Editing an antibody Fv against a Heliorestis convoluta protein

The target is a nucleotidyltransferase domain-containing protein from Heliorestis convoluta.

Target sequence: MLPYEKDINKIRSQLIEKFNPIDIILFGSCAKKRVRRGSDIDLCIIISTKNKRETTMEMYLAIESDIDIDFVLFTPDEWLTYKEDLTTFAGLIHRTGVSILDRYSEI

Starting Fv, numbered sequentially along each chain: VH: QVQLQQPGAELVKPGASVKLSCKASGYISTSDLFHWVKQRPGRGLEWIGRIRFDSGFTKYNEKFKSKATLTVDKPSSTAYMQLSSLTSEDSAVYYCAREIVSGGKLSHYWGQGTTLTVSS VL: QAVVTQESALTTSPGETVTLTCRSSTGAVADKMFANWVQEKPDHLFTGLIGGTSNRIPGVPARFSGSLIGDKAALTITGAQTEDEAIYFCALLYKKHLVFGGGTKLTVL

Computed backbone of the complex, before any changes:
């Protein structure tokens, strides 16, 4: 079973319903399958927004989860600009993360 | 006007339970959160937990997980906190605070608090 | 467990600018900690001042402002007034858990 599978799919459903993101990318310890008690769920959200700080705040407050979540937001233009640059955080996420815009499962 | 109505005082016996209320006036958005805070003299403020009004989803301070239960009643626009197995350590003023987020801007509004006295 | 630290007491005078600070035991205060500020006046009167670092809540006087300064969250009162004598609490959000500071008693003489 994938780490936090039920929790991640509940979070995914809320994000799609409330924010309609372009992509949701799981990264960090869950993507590496190195989850410990107290590990966060790290999510990168590709989303059209005029103010990333405000949208990030709204996500922290709106998304319900028993497991702590860390959000990182990129606009589509930022993502396209940086995802292939291995010296950037976007590049790291693109290389090591897994898209979960479709359901998070082992298939 | 954002207003939160709480009873001024509650007197209860040790070992009992009590259900404290926090009634909101005006329109409540689906995203509004209701927080509960404990204040004892010389002890500052302790966050107990919060509840999302529309879904009933809760998050608790670990210290209070076995003590407090948060609920909402949508028809009456009222948030509740039940405190169980009361002891003298539960004597305090309990506040509700309503958190409203609009356009990424956070506002918070406080009730006047309920003074809970746990006494034989 | 994270600890939020505030000055225990500060003294200022009418017309002066005073800054109250809010420090996190886990490191620099970040925007995602959504620093909140609330004022307590006598008889348990709590009034929200600042939400999410810098958002002045509607109805709060313009002399109150919130910011991040260095590693700390800050509440600045520009042109303090005698009615600003109160206790000021900050609260920081650690993921989903809110932690209050011990409060700063501001005296305006």
């Amino acid at each position: 079973m994938l780490p936090y599978e039920k929790d991640i799919n509940k979070i995914r459903s809320q994000l799609i319903e409330k924010f309609n993101p372009i992509d949701i990318i799981l990264f960090g310890s869950c993507a590496k399958k190195r989850v410990r008690r107290g590990s966060d769920i790290d999510l990168c959200i590709i989303i059209s927004t005029k103010n990333k700080r405000e949208t990030t705040m709204e996500m922290y407050l709106a998304i319900e989860s028993d497991i702590d979540i860390d959000f990182v937001l990129f606009t589509p233009d930022e993502w396209l600009t940086y995802k292939e640059d291995l010296t950037t955080f976007a590049g790291l996420i693109h290389r090591t993360g897994v898209s979960i815009l479709d359901r998070y499962s082992e298939i | 006007q954002v207003q939160l109505q709480q009873p001024g005082a509650e007197l209860v016996k040790p070992g009992a339970s009590v259900k404290l209320s926090c009634k909101a006036s005006g329109y409540i958005s689906t995203s509004d959160l209701f927080h509960w805070v404990k204040q004892r003299p010389g002890r500052g403020l302790e966050w107990i937990g919060r509840i999302r009004f529309d879904s009933g989803f809760t998050k608790y301070n670990e210290k209070f997980k076995s003590k407090a239960t948060l609920t909402v009643d949508k028809p009456s626009s009222t948030a509740y906190m039940q405190l169980s197995s009361l002891t003298s350590e539960d004597s305090a003023v309990y506040y509700c605070a309503r958190e409203i987020v609009s356009g990424g801007k956070l506002s918070h509004y406080w009730g006047q608090g309920t003074t809970l006295t746990v006494s034989s | 467990q994270a600890v939020v630290t505030q000055e225990s007491a500060l003294t200022t005078s009418p017309g002066e600018t005073v800054t109250l600070t809010c420090r996190s035991s886990t490191g620099a205060v970040a925007d995602k900690m959504f620093a909140n500020w609330v004022q307590e006046k006598p008889d348990h009167l709590f009034t929200g001042l600042i939400g999410g670092t810098s958002n002045r809540i509607p109805g709060v006087p313009a002399r109150f402002s919130g910011s991040l300064i260095g590693d700390k969250a800050a509440l600045t009162i520009t042109g303090a007034q005698t009615e600003d004598e109160a206790i000021y609490f900050c609260a920081l959000l650690y993921k989903k858990h809110l932690v209050f500071g011990g409060g700063t008693k501001l005296t305006v003489l």

Every structure and outcome here is a computational prediction, and none comes from an assay.

1. Problem. Evaluate VL Phe34 to Gln against the incumbent, the best design so far, which here is the starting Fv. This CDR-L1 ring rests on target Met57, Tyr60 and Leu61. Solution. The mutant probably underperforms by a wide margin and has no reliable pose. A polar amide likely suits this hydrophobic helix face poorly.

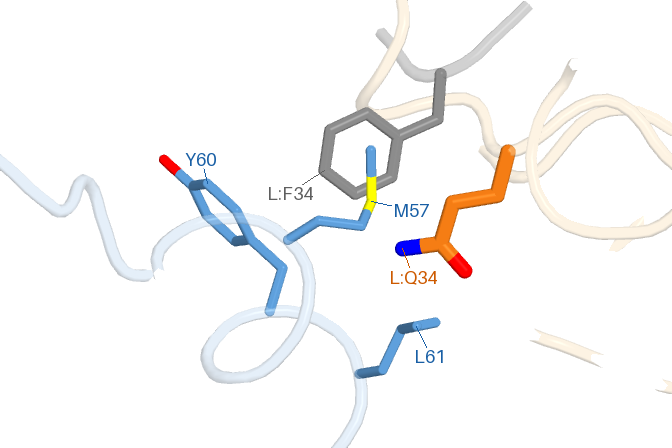
VL Phe34 to Gln beside target Met57, Tyr60 and Leu61, with the old side chain gray, the new one orange and target residues blue. The close-ups each come from a single predicted structure, whose polar contacts are dashed; the text goes by what most predictions agree on, which may be fewer bonds.

2. Problem. Characterise the binding outcome of VH Phe57 to Lys with VL Phe34 to Tyr. The first ring, in CDR-H2, lies against target Glu64, and the second covers the hydrophobic patch. Solution. Predicted binding is severely impaired, with no dependable placement. Both edits add polarity where a nonpolar ring may be preferred, but their effects cannot be separated.

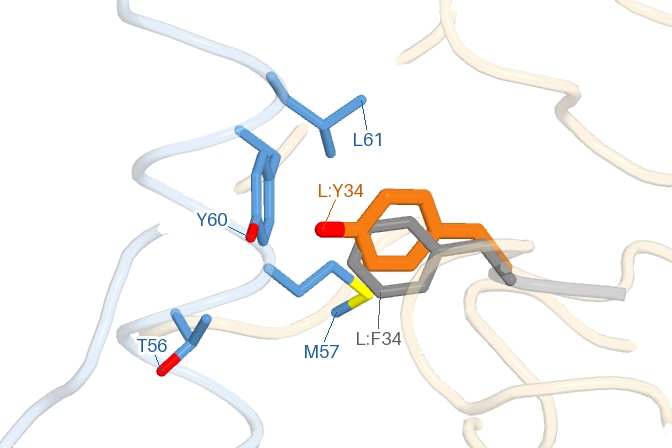
VL Phe34 to Tyr near target Met57, Tyr60 and Leu61.

3. Problem. Does VL Asp31 to Phe with VL Tyr94 to His help or hurt? Asp31, in CDR-L1, forms a salt bridge with target Arg53, while Tyr94, in CDR-L3, makes no lasting contact. Solution. The pair is predicted to help and joins the incumbent. Phe31 lies against target Arg53 and Met57, and His94 stays unengaged. VH Lys105 gains a salt bridge to target Glu54 and VH Leu106 reaches Met57, though VL Phe34 loses Leu61. Broader coverage of the helix may outweigh the lost charge pair.

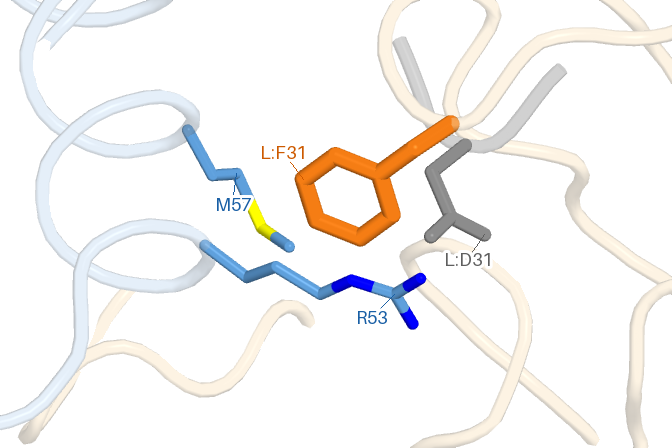
VL Asp31 to Phe beside target Arg53 and Met57.

4. Problem. Determine whether VH Phe57 to Tyr with VL Lys95 to Glu retains, exceeds or falls short of the incumbent's binding. Phe57 lines the target's Glu64 to Asp66 loop, and Lys95, in CDR-L3, pairs with target Asp40. Solution. It is predicted to fall far short, and its pose is uncertain. Repulsion between Glu95 and Asp40 is plausible, though Tyr57 may contribute.

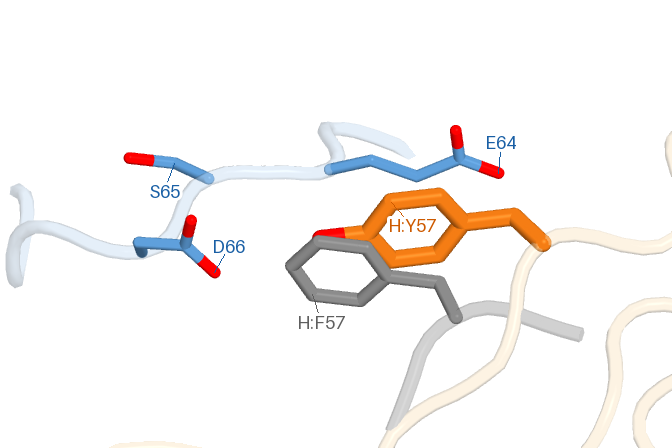
VH Phe57 to Tyr beside target Glu64, Ser65 and Asp66.

5. Problem. Predict the consequence of VH Val101 to Tyr with VH Gly104 to Asn, both in CDR-H3. Val101 touches target Leu61, and the Gly104 backbone hydrogen-bonds to target Glu58. Solution. Engagement is probably much weaker, and no convincing complex emerges. Larger residues may not fit where this loop approaches the helix.

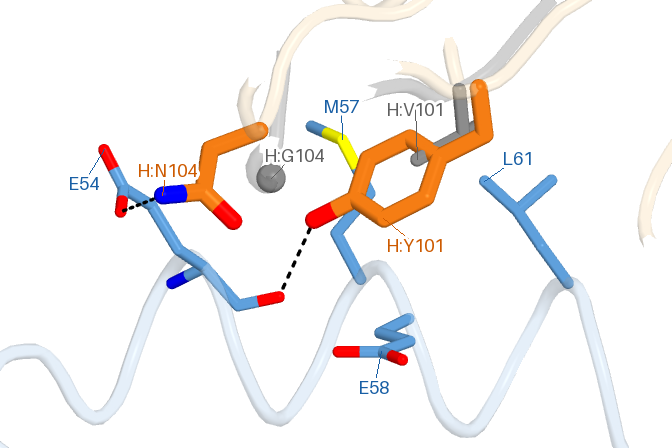
VH Val101 to Tyr and Gly104 to Asn near target Glu58 and Leu61.

6. Problem. How do VH Leu106 to Tyr and VL Lys95 to Tyr affect the bound state? Leu106, in CDR-H3, contacts target Met57, and Lys95 pairs with target Asp40. Solution. The modelled bound state is greatly destabilised and poorly defined. Tyr95 cannot form a salt bridge, and Tyr106 may crowd Met57; either could be responsible.

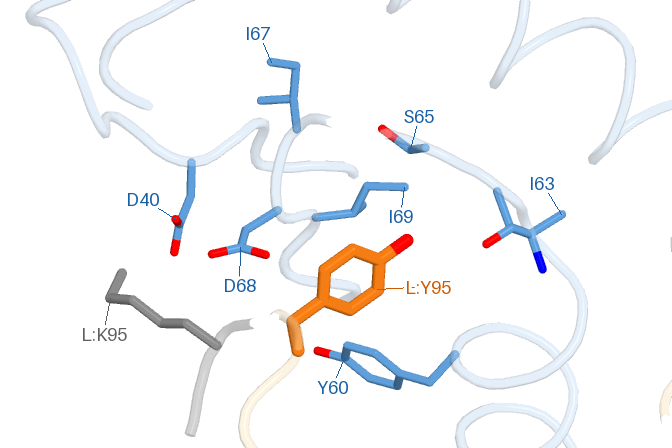
VL Lys95 to Tyr near target Asp40 and Asp68, with the mutant laid onto the earlier pose.

7. Problem. Evaluate VH Arg52 to Lys, VH Ser55 to Phe, VH Gly104 to Ala and VL Lys32 to Ser together. In CDR-H2, Arg52 hydrogen-bonds to the target Leu61 backbone, touches Ala62 and pairs with Glu64, which Ser55 also hydrogen-bonds. Gly104 holds target Glu58 through its backbone, while Lys32, in CDR-L1, touches target Tyr60 and pairs with Asp70. Solution. The mutant probably underperforms badly, with no trustworthy pose. It likely disturbs several polar anchors at once, so no single edit can be blamed.

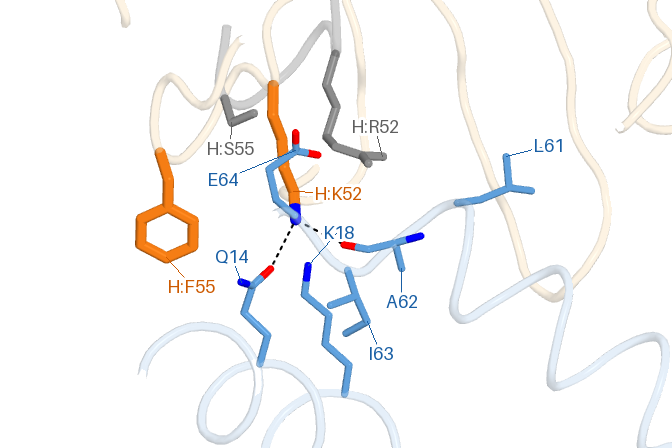
VH Arg52 to Lys and Ser55 to Phe near target Leu61, Ala62 and Glu64.

8. Problem. Characterise the outcome of VH Leu33 to Phe with VL Phe31 to Tyr. Leu33, in CDR-H1, grazes target Leu61, and Phe31 lies against target Arg53 and Met57. Solution. Predicted binding is heavily impaired, and the Fv finds no settled position. Extra bulk near Leu61 or a hydroxyl near Met57 could be the cause.

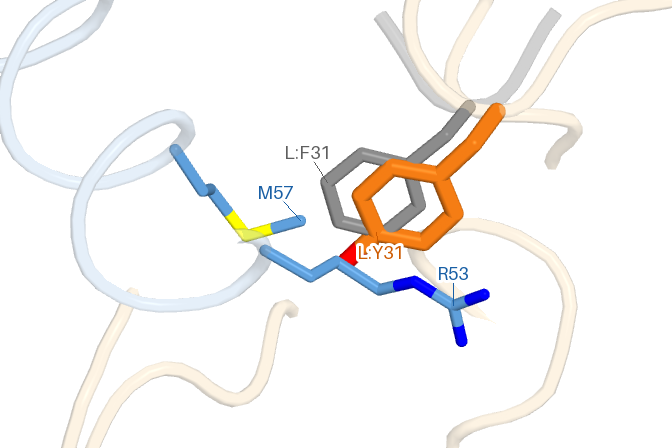
VL Phe31 to Tyr beside target Arg53 and Met57.

9. Problem. Does VL Lys96 to Gln help or hurt? This CDR-L3 lysine rests against target Asp68. Solution. It helps in the prediction and is carried forward. Gln96 only brushes target Ser65, Ile67, Asp68 and Ile69. VH Leu106 gains target Leu61, while VH Arg52 comes near the like charge of target Lys18. These contacts do not clearly explain the gain, but positive charge appears unnecessary at VL 96.

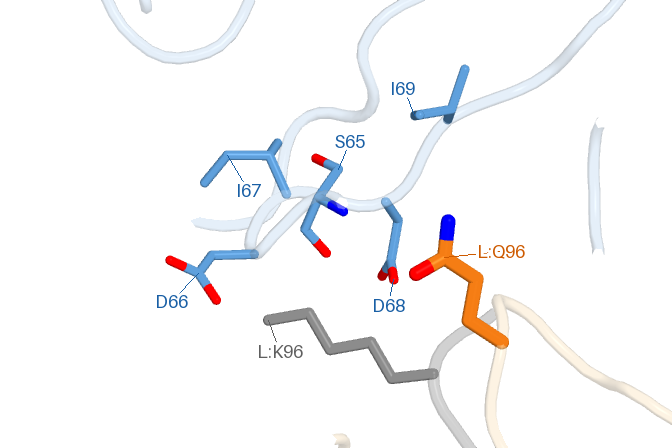
VL Lys96 to Gln beside target Ser65 to Ile69.

10. Problem. Determine how VH Phe57 to Tyr with VL Phe31 to Tyr compares with the incumbent. Phe57 contacts target Glu64 and Ser65, and Phe31 contacts target Arg53 and Met57. Solution. Computed binding falls well short. Tyr57 keeps Glu64 and hydrogen-bonds to target Asp66, but loses Ser65. Tyr31 touches and hydrogen-bonds to Arg53, but loses Met57. The new bonds may not repay the lost packing and the cost of removing water from the hydroxyls.

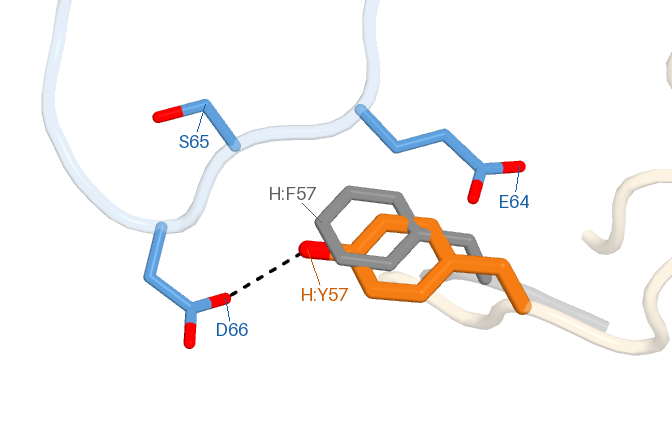
VH Phe57 to Tyr beside target Glu64, Ser65 and Asp66.

11. Problem. Predict the consequence of VH Leu33 to Phe with VH Phe57 to Asn. Leu33 lightly touches target Leu61, and Phe57 lines target Glu64 and Ser65. Solution. Engagement is probably far weaker. The pose shifts, and neither new residue holds a contact. VH Val101 gains target Met57, but VH Gly104 loses Glu58 and VH Leu106 loses Leu61. Removing the ring from the target loop, or crowding position 33, may unseat VH.

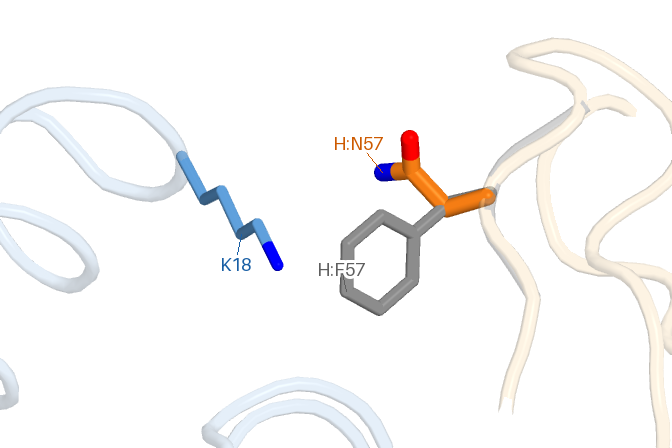
VH Phe57 to Asn with target Lys18, the old binder laid onto the new pose.

12. Problem. How do VH Lys105 to Thr and VL Lys95 to Asn affect the bound state? Lys105, in CDR-H3, pairs with target Glu54, while Lys95 pairs with target Asp40 and touches Asp68. Solution. The bound state is predicted to be destabilised. Thr105 just grazes target Met57, and Asn95 keeps only Asp68. VH Leu106 also loses Leu61, and VL Phe31 loses Met57. The missing salt bridges are the likeliest reason.

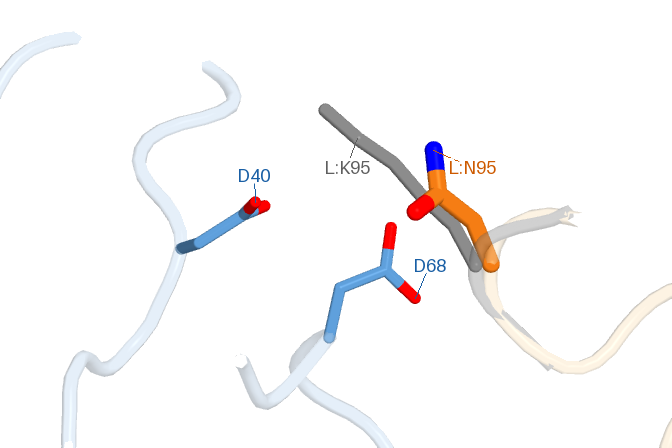
VL Lys95 to Asn near target Asp40 and Asp68.

13. Problem. Evaluate VL Phe34 to Val with VL Leu93 to Met. Phe34 covers target Met57 and Tyr60, while Leu93, in CDR-L3, has no steady partner. Solution. The mutant probably outperforms the incumbent, and replaces it. Val34 keeps Met57, and Met93 reaches target Leu61. VH Leu33 settles against Leu61, VH Arg50 hydrogen-bonds to the Tyr60 backbone, and VH Phe57 adds Asp66. VH Leu106 loses Leu61, and VL Phe31 loses Arg53 and Met57. Valine keeps position 34 nonpolar, and better enclosure of Leu61 may make up for its smaller size.

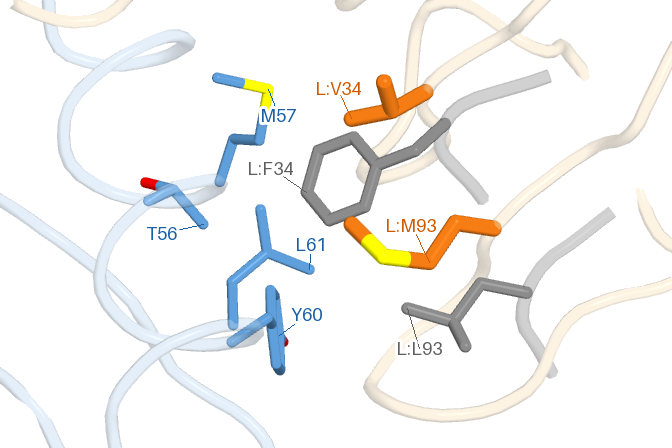
VL Phe34 to Val and Leu93 to Met beside target Met57, Tyr60 and Leu61.

14. Problem. Characterise the outcome of VH Ser29 to Phe, VH Ser31 to Asn, VH Leu33 to Ile and VL Val34 to Phe. The CDR-H1 serines make no lasting contact, Leu33 touches target Leu61, and Val34 touches target Met57. Solution. Predicted binding improves, and all four edits are kept. VH Phe29 and Asn31 remain unengaged, Ile33 holds Leu61, and the restored Phe34 spans target Arg53, Thr56, Met57 and Tyr60. VH Val101 gains Leu61 and VL Thr53 hydrogen-bonds to Arg53, though VH Arg50 releases the Tyr60 backbone. The ring's wider reach alongside VL Met93 may explain the gain, but no edit is isolated.

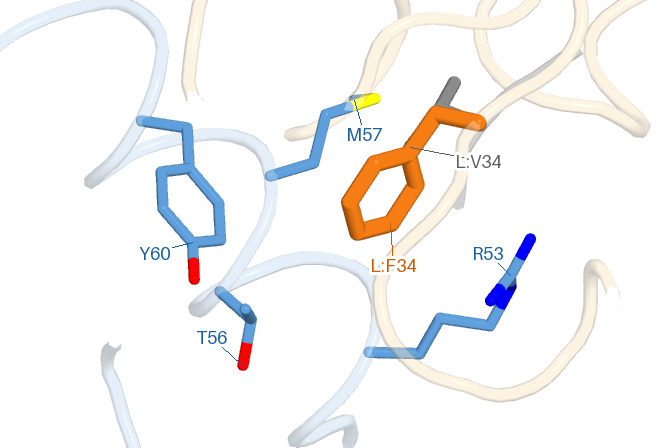
VL Val34 to Phe beside target Arg53, Thr56, Met57 and Tyr60.

15. Problem. Does VL Phe31 to Asp with VL Asn55 to Ser help or hurt? Neither Phe31 nor Asn55, in CDR-L2, now holds a steady target contact. Solution. The pair is expected to hurt. Asp31 touches target Arg53 without a salt bridge, and Ser55 stays unengaged. Arg53 loses hydrogen bonds to the backbones of VL Ala30 and Met33, and VH Gly104 loses target Glu58. New links from the VL Gly52 backbone to Arg53, VL Met93 to Tyr60 and VL Gln96 to the Ile69 backbone apparently do not compensate. Phe31 may help by shaping CDR-L1.

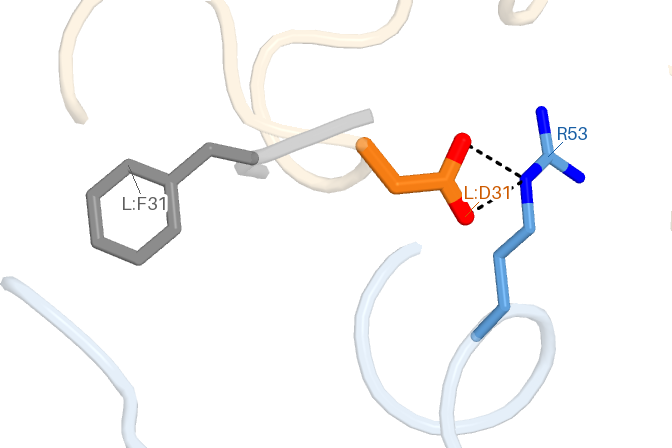
VL Phe31 to Asp beside target Arg53.

16. Problem. Determine how VH Arg52 to Asp, VH Phe57 to Tyr, VH Gly103 to Ala and VL Lys32 to Leu together compare with the incumbent. Arg52 holds target Glu64 and the Leu61 backbone, and Phe57 lines Glu64 to Asp66. Gly103, in CDR-H3, skims target Glu54 and Glu58, while Lys32 holds Asp70 and the Phe71 backbone. Solution. Predicted binding falls far short, without a credible pose. Removing salt bridges and placing an acid beside Glu64 probably both contribute.

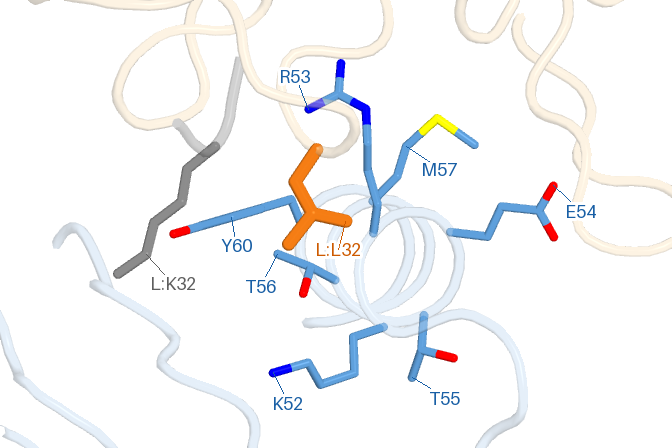
VL Lys32 to Leu near target Arg53, Thr56 and Tyr60, with the mutant laid onto the earlier pose.

17. Problem. Predict the consequence of VH Leu106 to Glu with VL Phe34 to Glu. Leu106 touches target Met57, and Phe34 spans target Arg53, Thr56, Met57 and Tyr60. Solution. Engagement is probably much weaker. Glu106 makes no steady contact, and VH Gly104 loses target Glu58. Glu34 pairs with Arg53 and touches Met57, but gives up Thr56 and Tyr60. The salt bridge seems a poor trade for nonpolar cover of the helix.

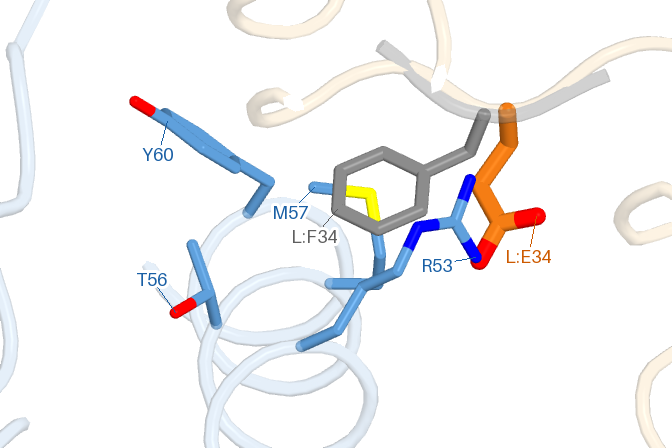
VL Phe34 to Glu beside target Arg53, Thr56, Met57 and Tyr60.

The best design overall is mutant 14, which has a confidently modelled interface and is predicted to bind far better than the start. It carries VH Phe29, Asn31 and Ile33 with VL Phe31, Met93, His94 and Gln96.

Final sequence: VH: QVQLQQPGAELVKPGASVKLSCKASGYIFTNDIFHWVKQRPGRGLEWIGRIRFDSGFTKYNEKFKSKATLTVDKPSSTAYMQLSSLTSEDSAVYYCAREIVSGGKLSHYWGQGTTLTVSS VL: QAVVTQESALTTSPGETVTLTCRSSTGAVAFKMFANWVQEKPDHLFTGLIGGTSNRIPGVPARFSGSLIGDKAALTITGAQTEDEAIYFCALMHKQHLVFGGGTKLTVL

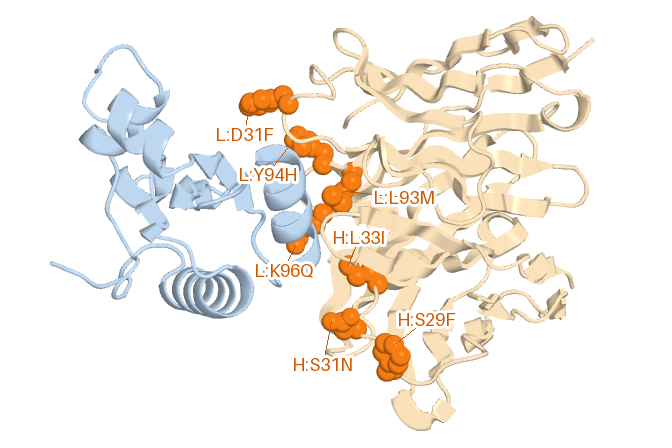
The final complex, with the target pale blue, the binder pale orange and side chains that differ from the start as orange spheres.

The predictions favor nonpolar cover for the target helix at Met57, Tyr60 and Leu61. VL Phe34 and VH Leu106 meet Met57, while the aliphatic VH Ile33, VH Val101 and VL Met93 surround Leu61. Phenylalanine is also favored at VH 57, along the target's Glu64 to Asp66 loop, and at VL 31, where its role may be indirect.

Around this core, they favor basic residues facing target acids: VH Arg52 with Glu64, VH Lys59 with Asp68, VH Lys105 with Glu54, VL Lys32 with Asp70 and VL Lys95 with Asp40. Neutral Gln is preferred to Lys at VL 96, where it ends up hydrogen-bonding to the target Tyr60 and Ile63 backbones. Backbone hydrogen bonds from CDR-L1 to target Arg53, and from VH Gly104 to Glu58, appear worth preserving.

The predictions disfavor polar residues at VL 34, tyrosine at VH 57 or VL 31, added bulk at VH 33 or in CDR-H3, and loss of the salt bridges. Apart from Gln at VL 34, these warnings rest on combined edits, so each is tentative.